User: The target is a putative sensory transduction regulator from Micrococcales.

Target sequence: MKGLPLRRRAGEPEPSGPVPIPLTRARIAAFLDGEGYKHVMDDDGDLAASWNGNPFWIIVSGELEEVLQVRGRWATTAPVDARTSLLHVVNGWNRDRFWPKAYVREEGGRLALYGEWSTDLAHGVTDDQLARFVLTGLATTLQLFDHVAATLPPPDVPDAG

Starting minibinder: SDDYDFDAAYNEYFDDPEALLSKFERTIEDLRENGGRASRRDYLFVLQLFLLLQARGEDISEESERLLEDLMKDYVDDSGDAEARRLYDIFFRS

Predicted structure:
């Protein structure tokens, strides 16, 4: 029925927009393709990618495949004797920021830094919201890595850039 | 690396959508009234509340969203904060 006026006040139908639909890996891949971001689906069904040399995974999980996760790993590792300094920086980050959750894992005798962002999308998600969520997880995790790089002494990182 | 309280804080707001919406609206009104005294952390916090509301599918009024957008734009323009500008562009591009 006609009668959907442009820009209406409360109580009137909103202009048409995308309806939230279930999260799927295909929708995430389509978003990455549209942005020109290279990615592959790995053996676990996660979308693996890289930004500034940092590996990232975009993960769909949950019993109903309703949880979106963006996980990044800092390309640099730290020596174990930097544990106290690195954990102090990570604790400050988690105190001061809502996302991502930062954590450290000891891997191969060195310390690896991760950032992880996740959200429950059981109510569905529009394409615009999906883009916003993935970009937020990516951008905040890259900011975590930049913050740590600026705060800790650089291990032999090339001055290229 | 202790379990910091982010998960607990997330669960508190996520389990009570009316409290989340109320916190968002109160926080944005506080920013409107006290923007010149508000910190970078205050602005980034309200963006995180907005993101959580969207993830839960909560209806945010156009008035509240427009107010947030205007406050964030003013902050970004005044501060020159590159991190805040990136988040602003993510949240309000369309």
């Amino acid at each position: 029925m006609k009668g959907l006026p442009l820009r209406r006040r409360a109580g009137e139908p909103e202009p048409s927009g995308p309806v939230p639909i279930p999260l799927t890996r295909a929708r995430i891949a389509a978003f990455l393709d549209g942005e020109g971001y290279k990615h592959v689906m790995d053996d676990d069904g996660d979308l693996a990618a890289s930004w500034n040399g940092n590996p990232f995974w975009i993960i769909v999980s949950g019993e109903l495949e309703e949880v979106l996760q963006v996980r990044g790993r800092w390309a640099t590792t730290a020596p174990v004797d930097a544990r106290t300094s690195l954990l102090h920086v990570v604790n400050g980050w988690n105190r001061d920021r809502f996302w991502p959750k930062a954590y450290v894992r000891e891997e191969g005798g060195r310390l690896a830094l991760y950032g992880e962002w996740s959200t429950d999308l059981a109510h569905g998600v529009t394409d615009d919201q999906l883009a916003r969520f993935v970009l937020t997880g990516l951008a905040t995790t890259l900011q975590l890595f930049d913050h740590v790089a600026a705060t800790l002494p650089p291990p032999d990182v090339p001055d290229a850039g | 690396s202790d379990d910091y309280d982010f998960d607990a804080a997330y669960n508190e707001y996520f389990d009570d959508p009316e409290a989340l919406l109320s916190k968002f609206e109160r926080t944005i009104e506080d920013l409107r009234e006290n923007g010149g005294r508000a910190s970078r952390r205050d602005y980034l916090f309200v963006l995180q509340l907005f993101l959580l509301l969207q993830a839960r599918g909560e209806d945010i009024s156009e008035e509240s969203e427009r107010l947030l957008e205007d406050l964030m734009k003013d902050y970004v323009d005044d501060s020159g904060d590159a991190e805040a500008r990136r988040l602003y562009d993510i949240f309000f591009r369309s």

None of these binders has been made or assayed, so all structures and outcomes are predictions. What does A55L+L87G do to the binder?

Model: A55 is in helix 3 and L87 in helix 5. Their contacts are unknown because the starting design, our baseline, has no reliable placement on the target. The mutant ranks lower. It cannot be placed either, so contacts offer no explanation.

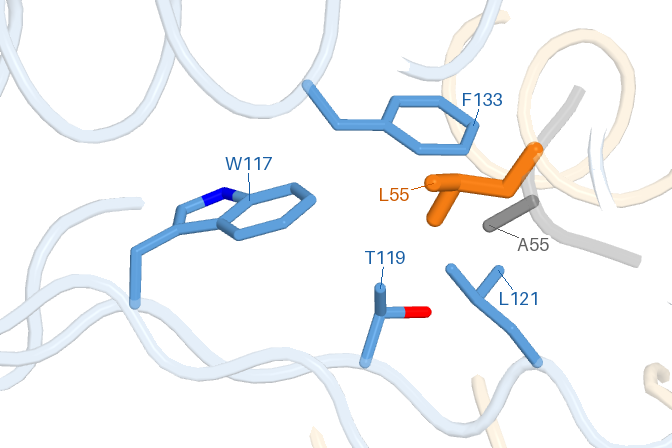
A55L is shown with target W117, T119, L121 and F133, with the old side chain gray, the new one orange and target residues blue. Dashes in these pictures mark polar contacts in a single prediction; the text counts only contacts that most of the models share.

User: What about Y10V+I90L?

Model: Binder Y10, in helix 1, and I90, in helix 5, have no assignable partners. The pair is predicted to weaken binding. The pose stays uncertain, and the two effects cannot be separated.

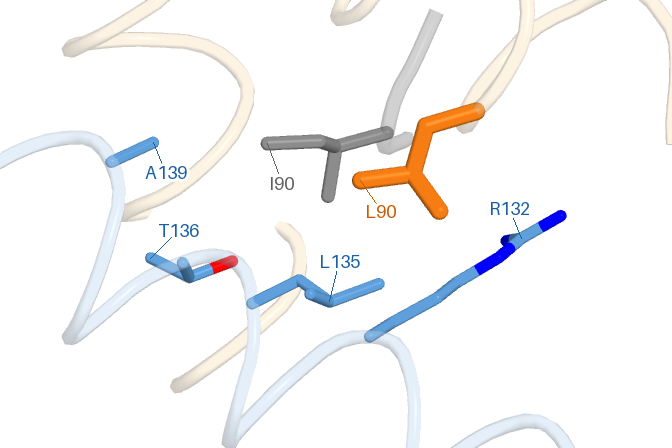
I90L appears with target R132, L135, T136 and A139.

User: And Q54R?

Model: This adds positive charge to helix 3, where the glutamine's contacts are unknown. By the score, the mutant is inferior. No dependable binding mode emerges to say why.

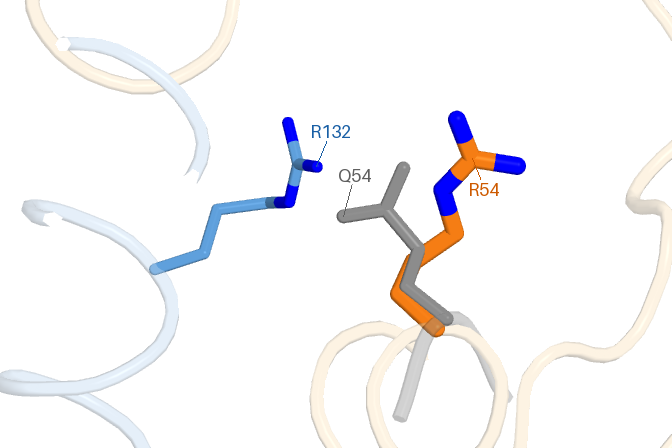
Q54R is drawn with target R132, the old binder overlaid on the new pose.

User: What happens with R41E?

Model: It reverses a charge in helix 3, again at a position without known partners. The result is a poorer predicted binder, still lacking a settled pose.

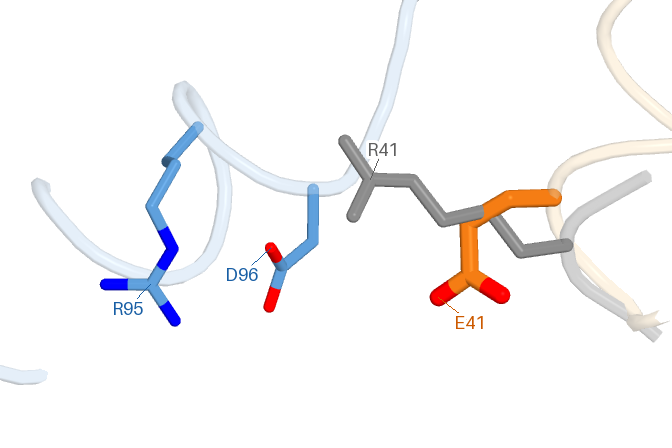
R41E is shown beside target R95 and D96.

User: How does Y4L fare?

Model: Y4 lies in a loop near the binder's N terminus, its contacts undetermined. Leucine ranks lower, and the complex remains too uncertain to interpret.

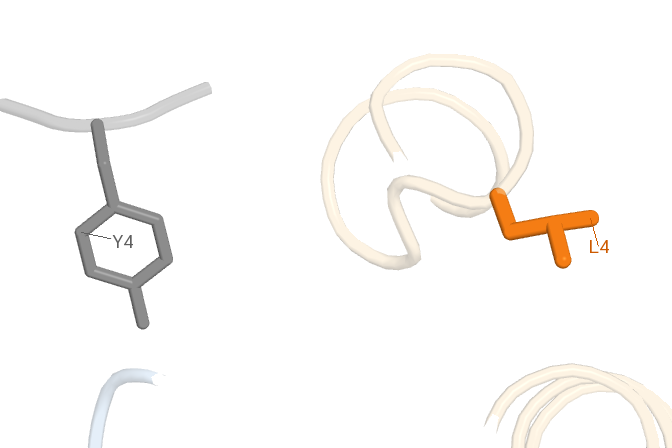
Y4L is shown with the old binder on the new pose and no target residue near enough to draw.

User: What about A55W?

Model: A large aromatic ring replaces the helix 3 alanine, whose partners are unknown. This is predicted to impair binding. Placement is still unresolved, and the starting design remains the baseline.

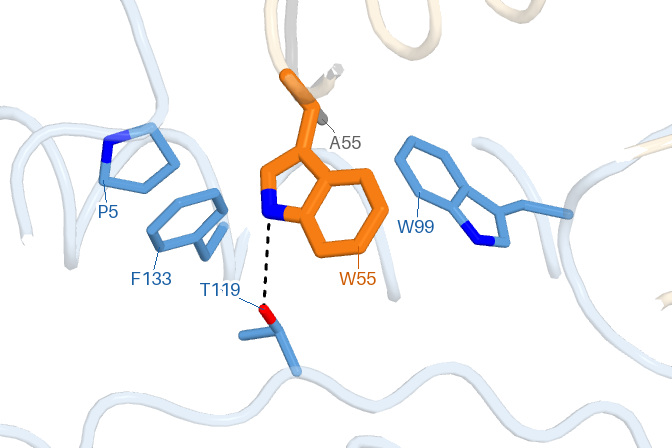
A55W appears with target P5, W99, T119 and F133, the old binder overlaid on the new pose.

User: And G57N?

Model: G57 sits in the loop after the binder's helix 3, with no assignable contacts. The mutant ranks far higher and becomes the baseline. It adopts a well-defined pose, with N57 resting against target P20 and hydrogen bonding to the backbone of target H123 and G124. An amide side chain can pair with exposed loop backbone, so it plausibly provides an anchor that glycine lacks.

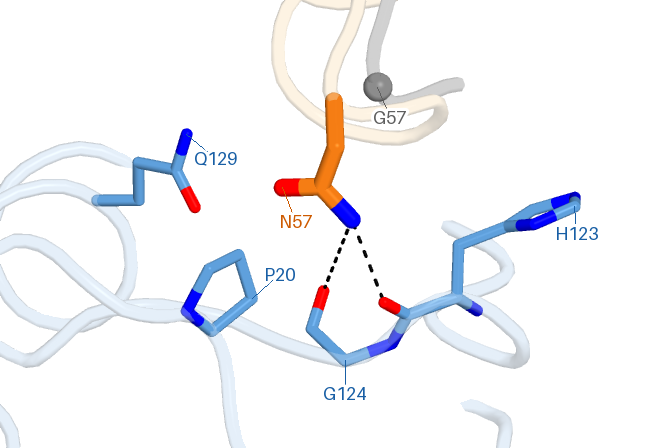
G57N is shown with target P20, H123, G124 and Q129.

User: What does R41Q do?

Model: Binder R41 hydrogen bonds to the backbone of target R95 and lies against F98. Glutamine is predicted to weaken binding greatly. It only grazes target D96 and R97, and the pose shifts: binder L51 gains target T136, while binder L47 loses target W99. Arginine's reach and guanidinium group probably help hold the orientation.

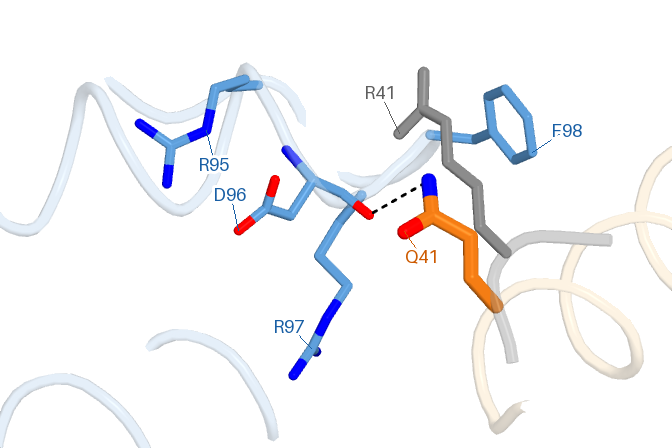
R41Q appears with target R95, D96, R97 and F98.

User: How about E83D+S94Y?

Model: Binder E83, in helix 5, forms a salt bridge with target R97 and meets target Q143 through packing and a backbone hydrogen bond. The C-terminal S94 has no consistent partner. This mutant is superior by the score, and both substitutions carry forward.

D83 keeps the same interactions. Y94 hydrogen bonds to target E35 and packs against A131 and L135, while binder R40 gains contact with target R97. Tyrosine's ring and hydroxyl seem suited to this nonpolar patch beside an acid, although neither substitution is tested alone.

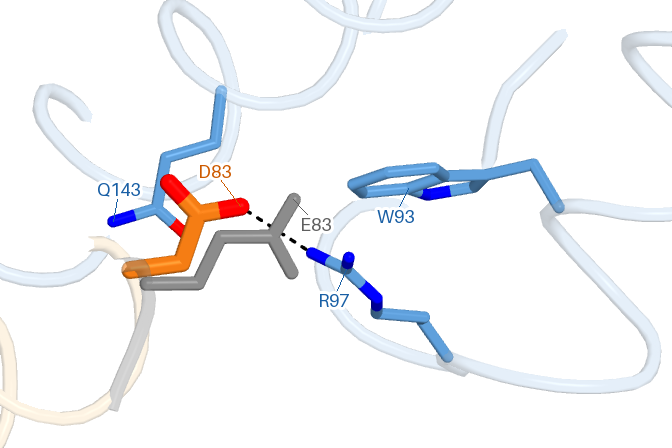
E83D is shown with target W93, R97 and Q143.

User: What follows from Y10N+R41I?

Model: Binder Y10 brushes target D120, and R41 bonds to the backbone of target R95. The mutant is a much poorer predicted binder and loses its defined pose. Isoleucine cannot make arginine's side-chain hydrogen bond, which fits the other replacements at 41, but Y10N may contribute too.

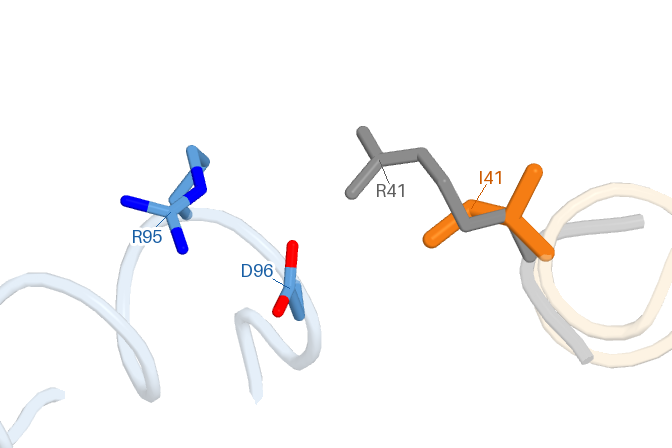
R41I is drawn with target R95 and D96, the mutant overlaid on the earlier pose.

User: And I90Y+F91D?

Model: In helix 5, I90 packs against target R132 and L135, and F91 against target R132 and T136. The pair ranks far lower, with no reliable placement. Extra bulk at 90 or a charge at 91 could disrupt packing on this target helix, since burying a carboxylate is costly.

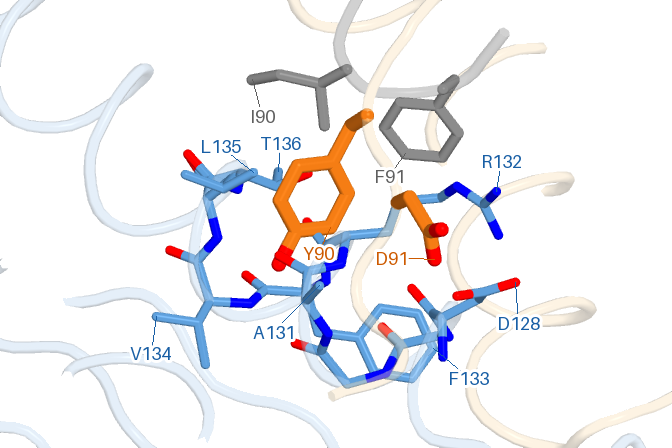
I90Y+F91D is overlaid on the earlier pose, with target residues D128 through T136.

User: What does D83W do?

Model: Binder D83 pairs with target R97 and contacts Q143. Tryptophan is predicted to impair binding severely. It touches target W93, R97, W99, T140 and Q143 and bonds to the W99 backbone. Binder N57, D81 and A82 gain polar contacts with target Q129, R97 and Q143, respectively, but binder L51 loses target W117 and binder Q54 its bond to target R132. The added contacts apparently cannot make up for losing the acid at 83 and disturbing helix 3.

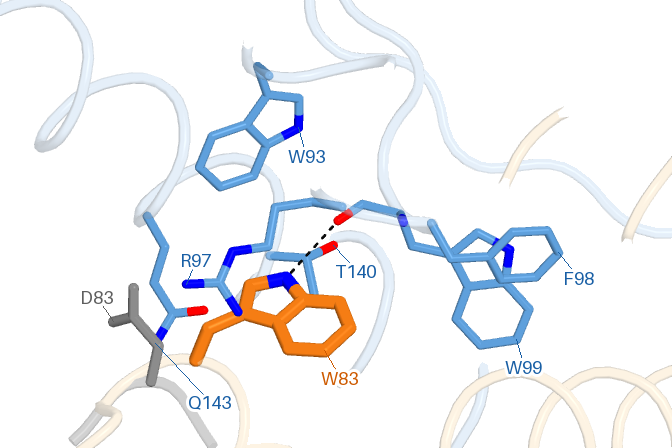
D83W appears among target W93, R97, F98, W99, T140 and Q143.

User: What about I90A?

Model: Binder I90 rests on target R132 and L135. Alanine is far inferior by the score, and the pose becomes uncertain. This single substitution suggests that the interface depends on isoleucine's nonpolar bulk. Shape may matter too, given the earlier mutants containing leucine or tyrosine here.

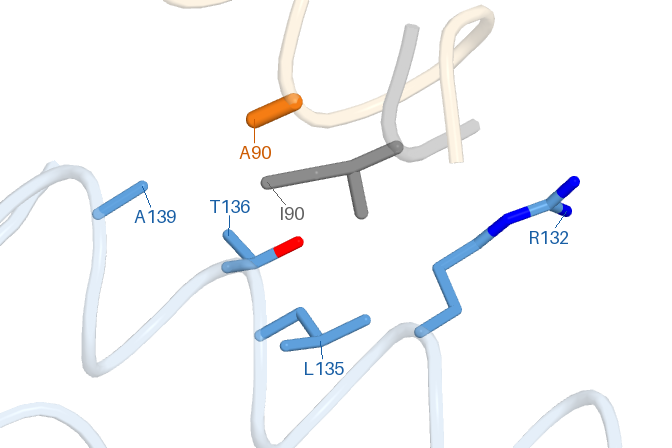
I90A is shown with target R132, L135, T136 and A139.

User: How does F6Y fare?

Model: F6, in the binder's N-terminal loop, lies against target F98. Tyrosine is predicted to strengthen binding and joins the baseline. It retains F98 and also reaches target K101, although binder Q54 and F91 lose their interactions with target R132. The hydroxyl probably extends the contact surface while preserving aromatic packing.

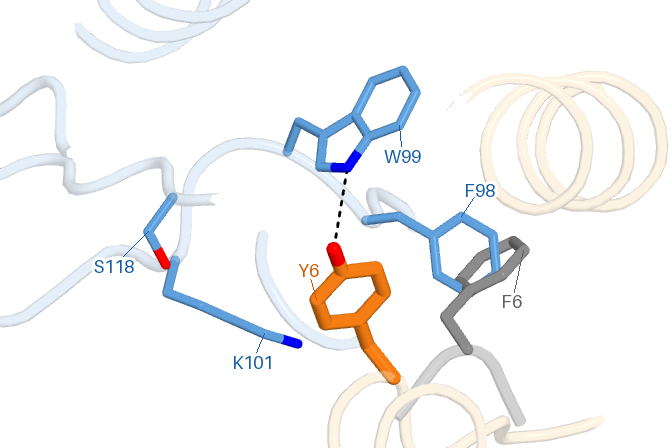
F6Y appears with target F98, W99, K101 and S118.

User: And Y4K?

Model: Binder Y4 makes no lasting contact with the target. The mutant ranks about level, so the baseline stands. Lysine also finds no partner, which may explain the indifference, though binder F91 loses contact with target W99.

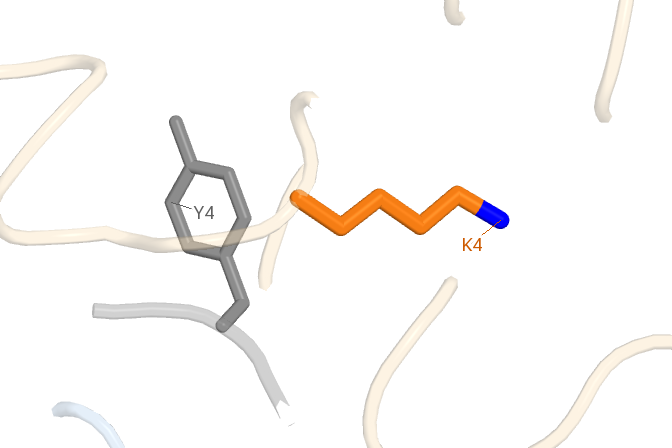
Y4K is shown with the old binder on the new pose and no target residue within drawing range.

User: What happens with D83S+Y94L?

Model: Binder D83 engages target R97 and Q143, while Y94 bonds to target E35 and touches A131 and L135. The mutant ranks much lower. S83 only skims its former partners, and L94 packs against target A131 and R132 without the E35 bond. Binder Q54 and F91 regain target R132, but the lost polar interactions likely outweigh that. Either substitution could dominate.

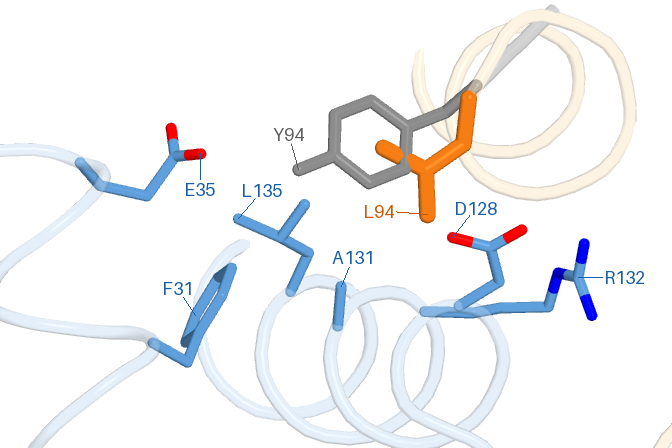
Y94L is drawn with target F31, E35, D128, A131, R132 and L135.

User: How about F45Y+R86E?

Model: F45, in helix 3, packs against target F98, and R86, in helix 5, scarcely reaches target A139 and Q143. Together the substitutions are predicted to improve binding, and both are kept.

Y45 stays on F98, while E86 rests against A139 and hydrogen bonds to Q143. Binder Y10 now packs and hydrogen bonds with target D120, and binder L44 meets target R97. Glutamate may be a good acceptor for the Q143 amide, but the credit cannot be divided.

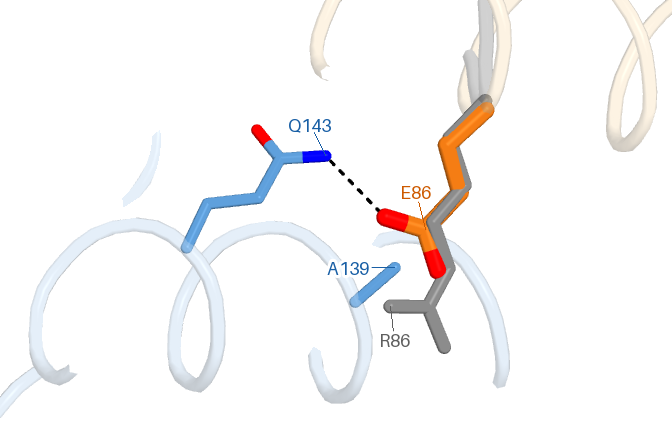
R86E appears with target A139 and Q143.

User: What does Y10H do?

Model: Binder Y10 touches and hydrogen bonds to D120 on a target strand. Histidine gives a poorer predicted binder. It has no stable partner, binder F14 loses target D120 and H123, and binder L44 loses target R97. New packing of binder A55 on target F133 and binder Y94 on target E35 does not compensate. Histidine is probably too short to replace the tyrosine hydroxyl.

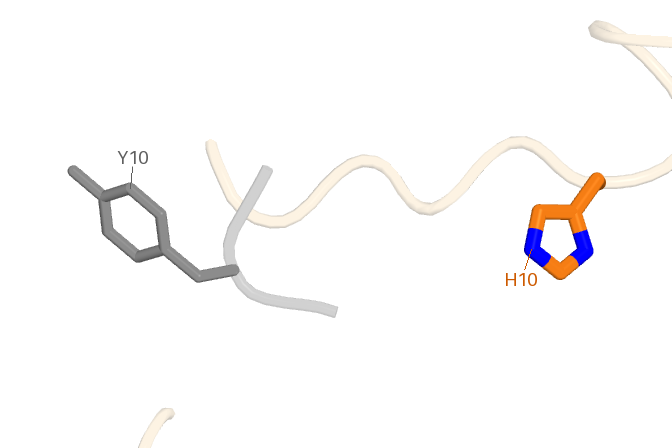
Y10H is shown with the old binder on the new pose and no target residue close enough to include.

User: Which design is best overall?

Model: The one carrying F6Y+F45Y+G57N+E83D+R86E+S94Y. It ranks far higher than the start and has a confidently predicted interface.

Final sequence: SDDYDYDAAYNEYFDDPEALLSKFERTIEDLRENGGRASRRDYLYVLQLFLLLQARNEDISEESERLLEDLMKDYVDDSGDADARELYDIFFRY

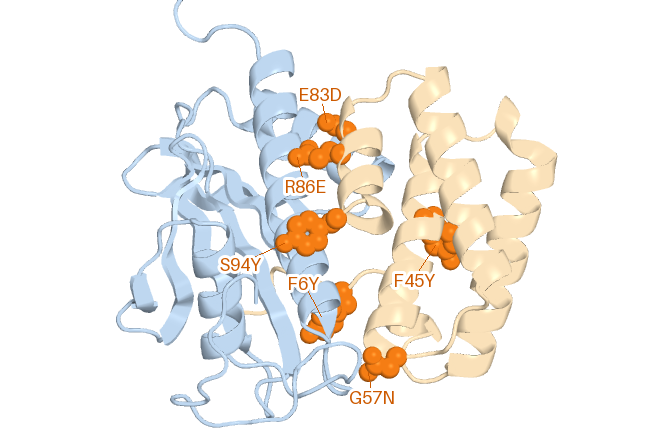
The final complex shows the target in pale blue, the binder in pale orange and the substituted side chains as orange spheres.

User: What does this target want from a binder?

Model: The predictions favor nonpolar packing surrounded by well-placed polar anchors. Binder L44, Y45, L47, Q48 and L51 cover the target's aromatic F98, W99, W117 and F133. From helix 5, L87 meets target T140, I90 meets R132 and L135, and F91 meets W99.

The favored anchors are asparagine at 57 for the target's H123 backbone, arginine at 41 for its R95 backbone, an acid at 83 for its R97, and tyrosine at 10 for its D120. Tyrosine is also preferred at 6, although its contacts do not persist in the final model. Binder Y94, reaching target E35, and E86, reaching target Q143, have support only from paired substitutions, as does Y45.

The predictions argue against replacing binder R41, shortening Y10 or I90, and putting a bulky ring at 83. Less certainly, they disfavor charge at 91 and larger residues at 55. Extra contacts gained at the expense of an anchor need not improve predicted binding.